Edits to a minibinder against leucyl/phenylalanyl-tRNA--protein transferase

The target was leucyl/phenylalanyl-tRNA--protein transferase from Bacteroidota.

Target sequence: MPQICFDENRFAFPSVDISDEEGLVLIGGEVKPDRVIEAYKKGIFPWYSDDSLPLWWSPDPRFVLFPGELHVSRSMKKFIAKSEFVFQSDKAFEEVIDQCATIDRDGQGGTWITPKMKEVYTQLFRKGYAHSAEAWKGNKLVGGMYGLRIGDVFFGESMFSKESNGSKFAFINYVQQLKRDGVKLIDCQVYTEHIETLGARLIQREKYIALLQQFISL

Starting binder sequence: MKKERIIKDKFIVFKLGEPEPYLEIEAEYTYVFLSEESRRKIIKEVVKQLKENGITNPDEFEIVPRNKKE

Computed backbone of the complex, before any changes:
């Protein structure tokens, strides 16, 4: 039977074991900074459109990158070494999330970021949980990504590229930085071919939850 | 590969601040994994079922899937 926890003001997140076949765990409730952090700690993330009722998900399998398994092709290594791109982090968080929000993706798996979601993530940035990785060409932001860091886990949210290799440049440099900073796991939520080429792989949700508990220990 | 699937979900509806189930609904919808259209369909069908059961203020509720069992 599913377990549902109650508190004085709102329901806590249920166990991911109650999810339907597609990973849907919960419909409704508020989306705010503390609730998002609580969700990610339990392997749950918000993903919905149009300021409708929130949908909360925990898919099985889960798509992850272990930092030590990062794969950088020989051509990409050459590009990074000779590129006029400059890597920065946390310099233009709002611009990064805005660029991700305007990206139009075919295949019905869009990464639309609602105004409410931008507001929440901007607050998480100010609190030190959300971060951006950026590829700069002079004063132009040519690619980037953003996500959350909680303990030794980084949760990648979305990325954009305005020039070839922009998002890859930002991602590779940032994963290397995260590895140096002690991050043990990068959550990518769902499969994408783009991140698979960089060394990400699917793992069972049960294993993913166990890793979260290990790496986010308080 | 994205395949269209028919999903039949049972949901338990909880009123915020109340520990007991408020009611139970069923929803049937077509689903394509990662599809924005499918996410909108889930919401539309759930809101429809809530309205048919006299709920017009869905923000006062949280809705969880019922584990599949007999």
């Amino acid at each position: 039977m599913p377990q549902i926890c109650f508190d004085e003001n709102r329901f806590a997140f249920p166990s991911v074991d109650i999810s339907d076949e597609e990973g849907l765990v919960l419909i409704g409730g508020e989306v705010k900074p503390d609730r998002v952090i609580e969700a990610y700690k339990k392997g749950i993330f918000p993903w919905y459109s149009d300021d409708s009722l929130p949908l909360w998900w925990s898919p099985d399998p889960r798509f992850v990158l272990f930092p030590g398994e990062l794969h950088v092709s020989r051509s990409m290594k050459k590009f990074i070494a000779k590129s006029e791109f400059v890597f920065q982090s946390d310099k233009a968080f709002e611009e990064v999330i805005d660029q991700c929000a305007t990206i139009d993706r075919d295949g019905q798996g869009g990464t639309w970021i609602t105004p409410k979601m931008k507001e929440v993530y901007t607050q998480l940035f100010r609190k030190g949980y959300a971060h951006s990785a950026e590829a700069w060409k002079g004063n132009k932001l040519v690619g980037g990504m953003y996500g959350l860091r909680i303990g030794d886990v980084f949760f990648g949210e979305s990325m954009f590229s305005k020039e070839s290799n922009g998002s890859k440049f930002a991602f590779i440099n940032y994963v290397q930085q995260l590895k140096r900073d002690g991050v043990k796991l990068i959550d990518c939520q769902v499969y994408t071919e783009h991140i698979e080429t960089l060394g990400a792989r699917l793992i069972q949700r049960e294993k993913y939850i166990a890793l979260l508990q290990q790496f986010i220990s308080l | 590969m994205k395949k269209e699937r028919i999903i039949k979900d049972k949901f338990i509806v909880f009123k915020l601040g109340e520990p007991e189930p408020y009611l139970e609904i069923e929803a049937e919808y077509t689903y394509v994994f990662l599809s924005e259209e499918s996410r909108r369909k889930i919401i539309k069908e759930v809101v429809k079922q809530l309205k048919e059961n006299g709920i017009t203020n869905p923000d006062e509720f949280e809705i969880v899937p019922r584990n599949k069992k007999e």

All structures and changes in binding described here were predicted by computer, and none was measured experimentally.

The first design combined the binder edits R5Y, L34M and F61L, and was expected to be a much weaker binder than the starting sequence, which remained the baseline. R5, in the first strand, had formed salt bridges with target E21 and E22, whereas tyrosine found no lasting partner. Loop residue M34 added target F45 and W57 to leucine's contacts with W47 and V190, and L61, in the third strand, made a backbone hydrogen bond with target G29. Losing the charge pairing may have outweighed these gains.

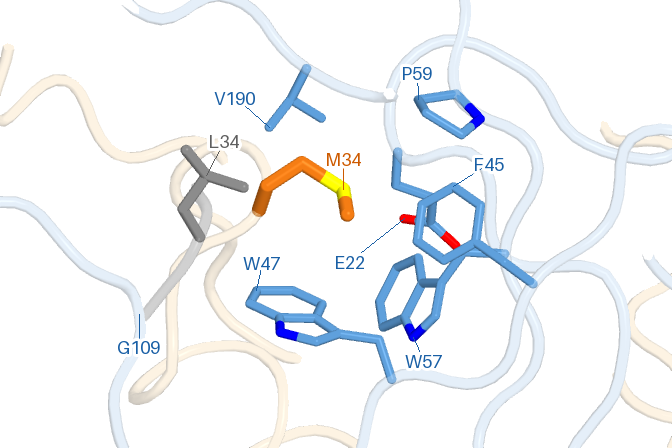
L34M near target F45, W47, W57 and V190, with the old side chain gray, the new one orange and target residues blue. Dashes in these pictures mark polar contacts in a single prediction; the description keeps to bonds found in a majority of the models.

With I43L and F61L, a much weaker binder was expected, and the baseline stood. I43, in the helix, had rested against target S52, L53 and L55, while F61 had only grazed target G28 and G29. The edited binder could not be placed reliably, so contacts offered no explanation, although F61L was common to both designs so far.

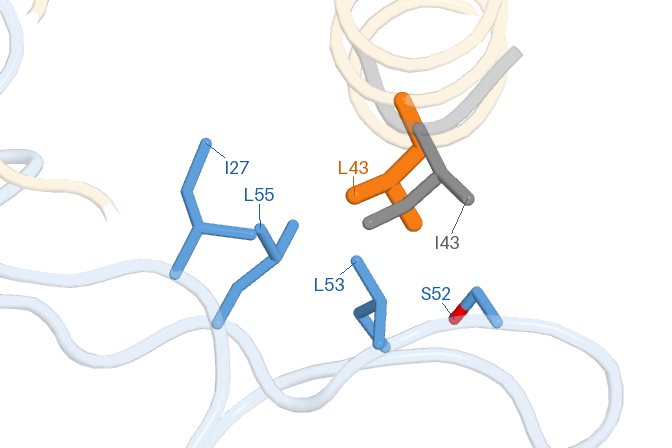
I43L with target I27, S52, L53 and L55.

Y31K and R39K gave what was expected to be a weaker binder, and were dropped. In the second strand, K31 traded tyrosine's contact with target E22 for a salt bridge to E21, while binder R5 lost its bridge to E22. In the helix, R39 had lain against target W47, L55 and W57, but lysine kept only W57. Arginine's flat guanidinium group may suit this aromatic surface better than lysine's small amino tip.

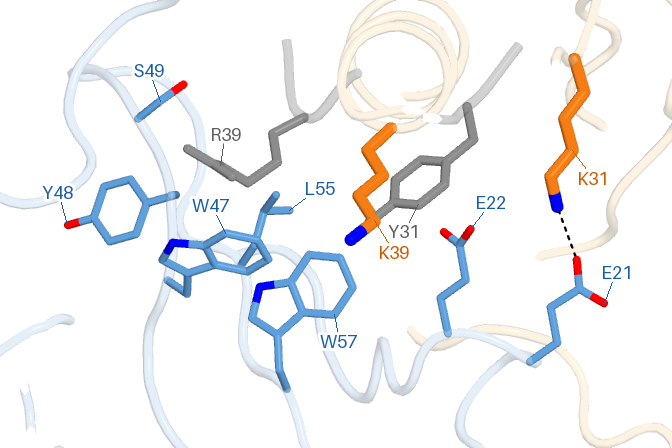
R39K and Y31K with target E21, E22, W47, L55 and W57.

The design carrying E18K and I63F was expected to be a stronger binder and became the baseline. Loop position 18 only brushed target F6 before and after. In the third strand, F63 preserved isoleucine's backbone hydrogen bond and packing with target I27. Elsewhere, binder I7 reached target E21 and binder V64 reached target P14, while other contacts faded. The acidic target might prefer a more positive binder, but the contacts did not clearly explain the gain.

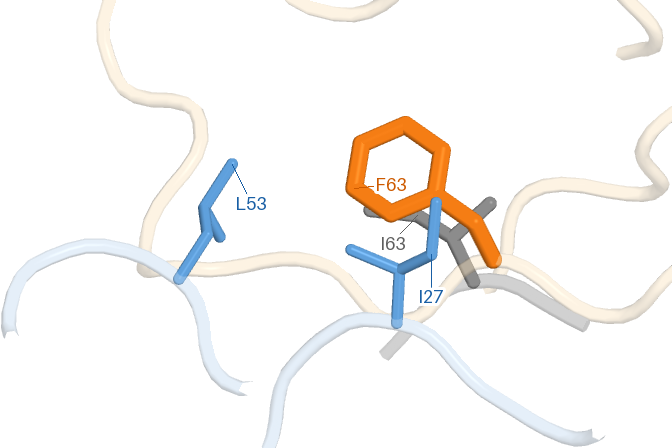
I63F beside target I27 and L53.

Next came F11Y, L16F and V64I, expected to make a much weaker binder and not kept. F11, in the first strand, had sat against target L24 and I27, and V64 against target I4, P14 and I18. Loop residue L16 had scarcely met the target. No trustworthy complex emerged, so a misplaced hydroxyl or crowding at these hydrophobic sites remained conjecture.

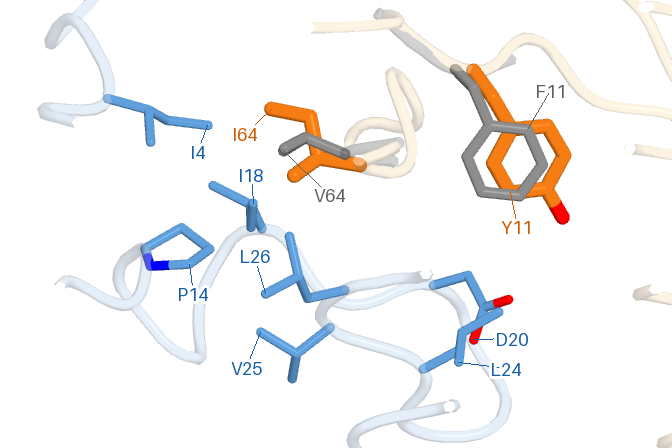
V64I and F11Y with target I4, P14, I18 and L24.

L34H, R40T and P65L left the expected binding essentially unchanged, and the baseline was retained. H34 kept the contact with target W47 and added V190. Helix residue T40 mostly withdrew from target S49, which arginine had touched. In the third strand, L65 extended proline's contact with target V25 to I18 and L24, while binder V64 exchanged target P14 and I18 for L26. Gains and losses may have cancelled.

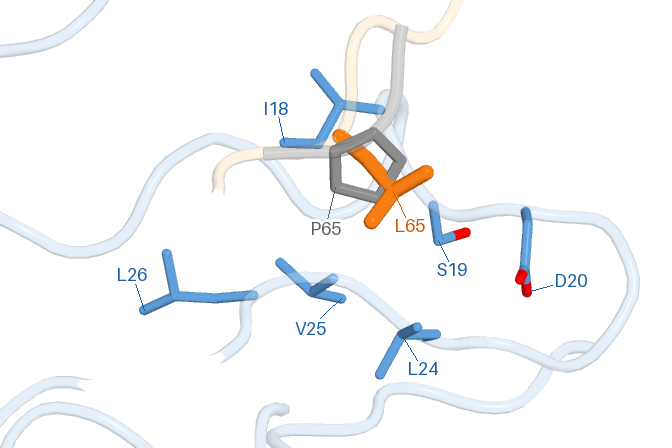
P65L with target I18, L24, V25 and L26.

A weaker binder was expected from E36P and I42L, both in the helix, so neither was adopted. P36 met target Q108 in place of S49, and L42 moved from target L55 and W57 to I27. Leucine and isoleucine are equal in size but branch differently, which may have cost the contact with tryptophan. Proline could also have altered the helix.

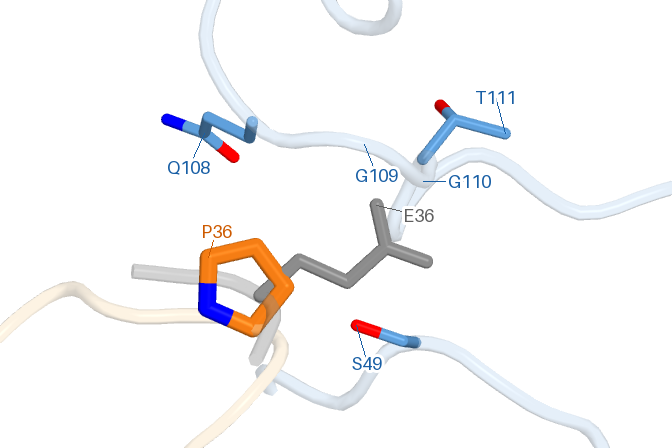
E36P with target S49 and Q108.

L34K, R40K and P65A were set aside because the design was expected to be a much weaker binder. K34 lay against target W47 and V190, K40 lost hold of target S49, and A65 gained a backbone hydrogen bond to target V25, which proline cannot donate. Binder V64 also lost target I18. A charge on a hydrophobic patch was a plausible cost, though no edit was tested alone.

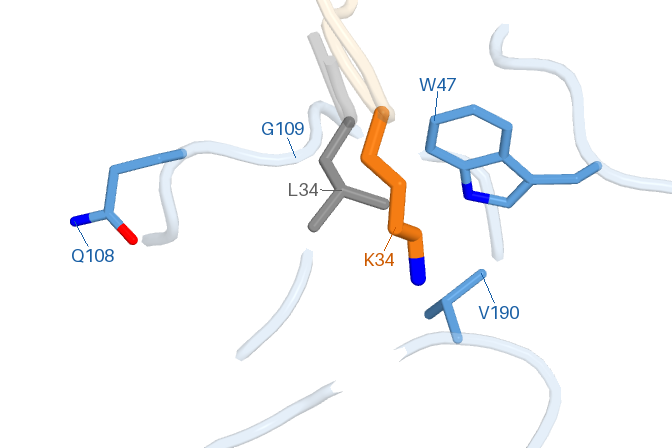
L34K with target W47, Q108 and V190.

For P19A, F61M and E62R, the expectation was again a much weaker binder, leaving the baseline in place. E62, in the third strand, had formed a salt bridge with target R35. Arginine instead lay against target C5, P14 and L26, and the binder shifted as a whole. M61 packed and backbone-bonded with target I27, while loop residue A19 lost proline's faint contacts. Reversing the charge opposite R35 may have driven the shift, which also broke the bridge from binder R5 to target E21.

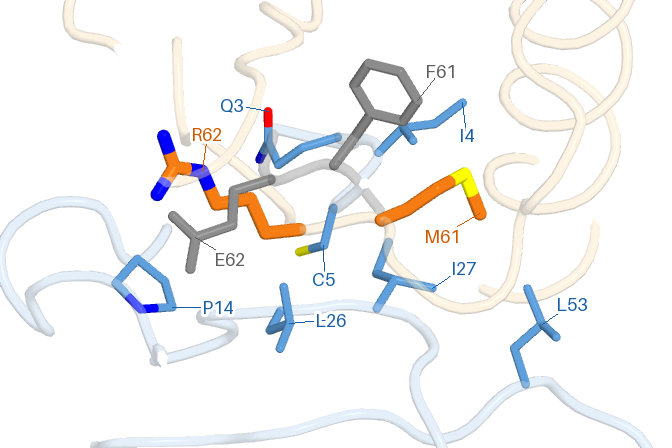
E62R and F61M with target C5, P14, L26 and I27, the old binder overlaid on the new pose.

I7N, L16I and R66V together were expected to yield a weaker binder and were discarded. In the first strand, asparagine gave up I7's contact with target E21. Nearby, binder R5 lost its bridge to E21 and binder D9 left target D20. Loop positions 16 and 66 stayed marginal, so the loss probably arose along the target's acidic loop.

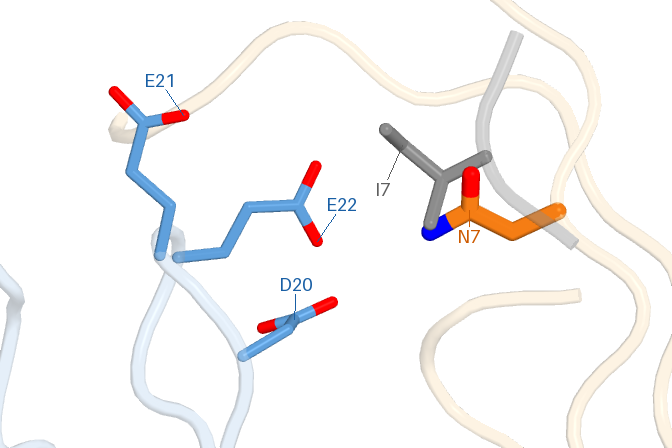
I7N with target D20, E21 and E22.

I7N returned alongside L34T and D59T, and this design, also expected to be a weaker binder, was not retained. N7 again let go of target E21. T34 still touched target W47, and loop residue T59 moved closer to target S52. The repeated loss hinted that isoleucine suited position 7 better, although the smaller, more polar threonine may also have covered W47 less well.

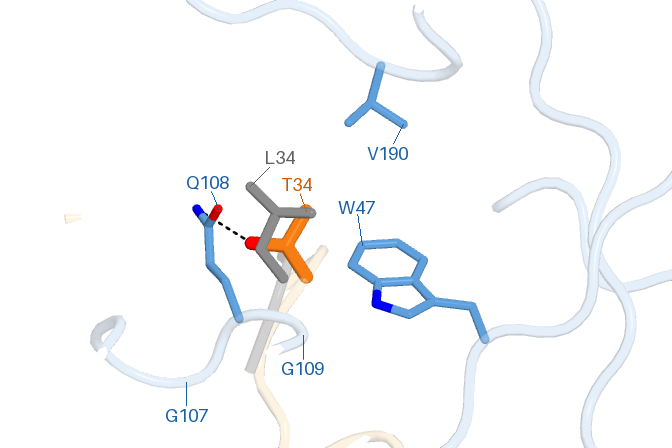
L34T with target W47, Q108 and V190.

The pair D9H and F14V, in the first strand, produced an expected weaker binder, and the baseline held. H9 replaced a like-charge encounter with target D20 by a hydrogen bond, ordinarily a favorable exchange. However, the smaller V14 nearly lost target I4, and binder R39 and I42 both parted from target W57. Lost packing may have mattered more than the relieved repulsion.

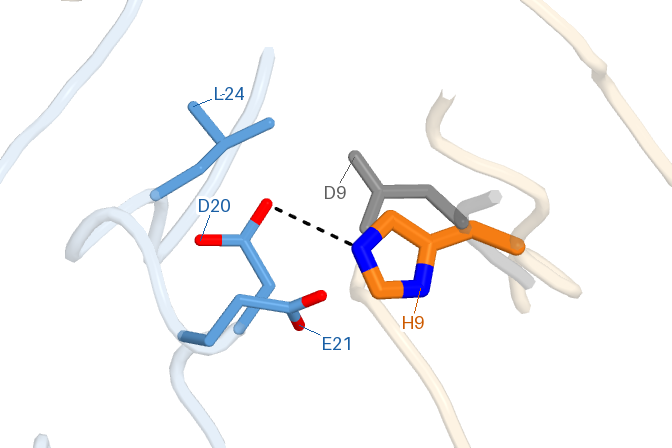
D9H with target D20, E21 and L24.

With L16I, L34F and F63L, a stronger binder was expected, and all were carried into the new baseline. Where L34 had touched only target W47, F34 reached F45, W47, W57 and V190, an aromatic ring among largely aromatic neighbors. L63 maintained the backbone hydrogen bond and packing with target I27, and I16 stayed peripheral. Binder R39 gained a hydrogen bond to target S52 but left W57. Filling the aromatic patch was a likely contribution, although M34 had reached the same residues in a design that fared poorly, and F34 was never isolated.

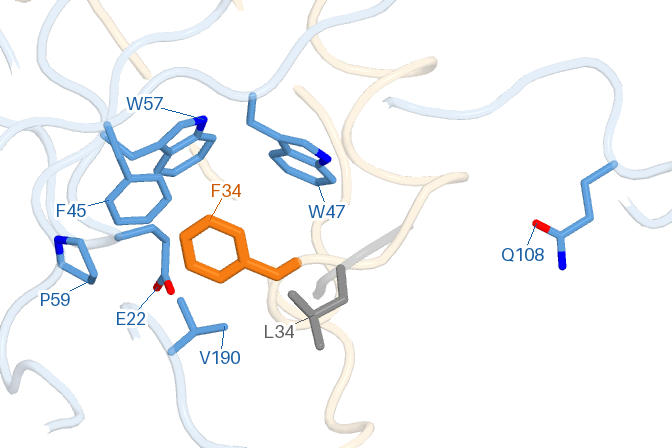
L34F with target F45, W47, W57 and V190.

I42L and N67G led to an expected weaker binder and were left out. L42 kept target L55 but again lost W57, and the hydrogen bond from binder R39 to target S52 disappeared. Loop residue G67 shed asparagine's light contacts with target I18, S19 and D20. The recurring loss of W57 suggested a preference for isoleucine's shape.

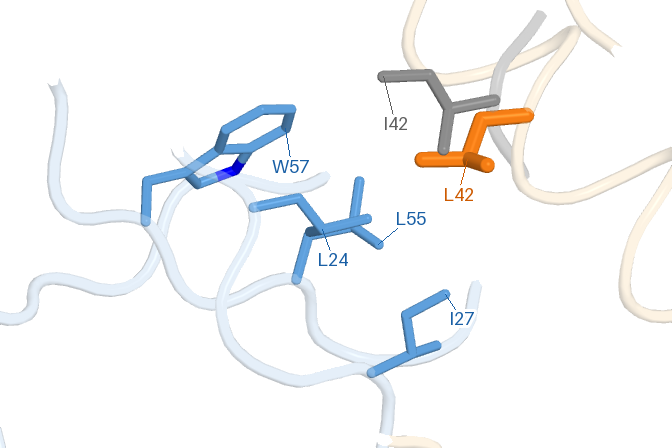
I42L with target L24, I27, L55 and W57.

R5E with L63I was expected to be a much weaker binder, so the baseline continued. R5 had bridged to target E21 and E22, and L63 had paired with target I27, but the new complex was too uncertain to interpret. Because isoleucine had worked at position 63 in the starting complex, placing glutamate opposite the target's glutamates was the likelier cause.

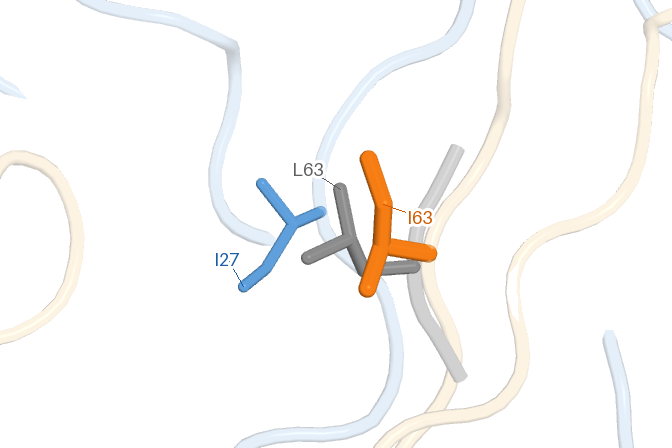
L63I beside target I27.

The combination of I42L, V46A and P65A was expected to give a weaker binder and was not adopted. L42 gained target L24 and I27 but once more lost W57, and binder F34 slipped from target F45 and W57. Helix position 46 remained barely involved. A65 again bonded to the backbone of target V25 and also touched I18 and S19, which apparently did not make up for the loosened aromatic patch.

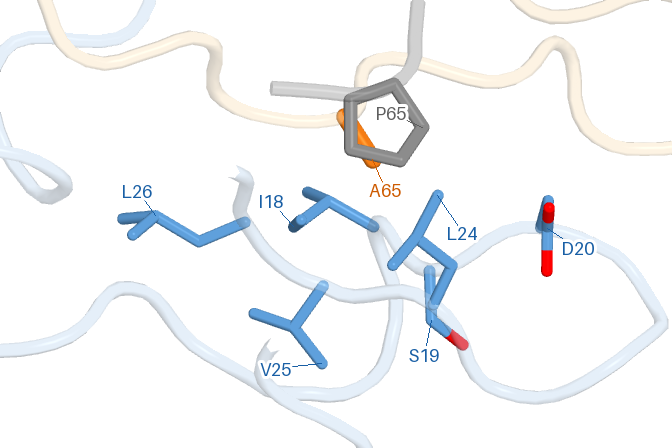
P65A with target I18, S19 and V25.

The best design overall differed from the start by L16I, E18K, L34F and I63L. It was expected to be a much stronger binder than the starting sequence, and its interface was predicted with confidence.

Final binder sequence: MKKERIIKDKFIVFKIGKPEPYLEIEAEYTYVFFSEESRRKIIKEVVKQLKENGITNPDEFELVPRNKKE

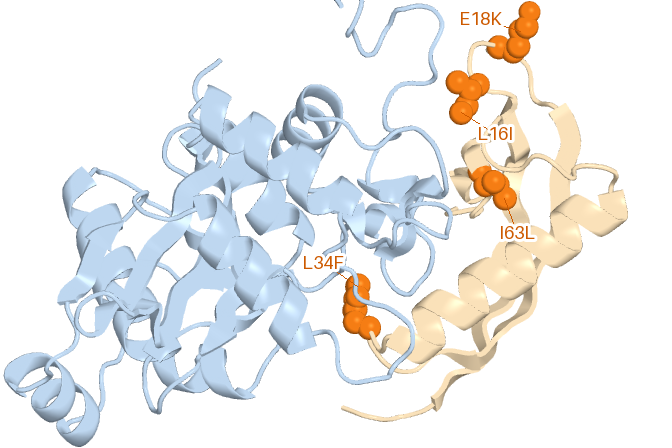
The whole final complex, with the target pale blue, the binder pale orange and side chains that differ from the start as orange spheres.

Although edits always came in groups, the predictions favored a consistent arrangement. On the hydrophobic side, they favored phenylalanine at binder position 34 against target F45, W47, W57 and V190, arginine at 39 beside target W47, and isoleucines at 42 and 43 around target L55. Binder F11 covered target L24 and I27, and V64 met target P14 and I18. Position 63 held the backbone pairing with target I27 and accepted isoleucine, phenylalanine or leucine, with leucine in the best design.

Among the charges, the predictions favored arginine at binder position 5 facing target E21 and E22, supported by isoleucine at 7, and glutamate at 62 facing target R10 and R35. They argued against removing or reversing those charges, lysine at 34, leucine at 42 and replacing F61, since each appeared only in designs expected to be weaker binders. A new hydrogen bond was not enough to improve predicted binding when existing packing or salt bridges were lost.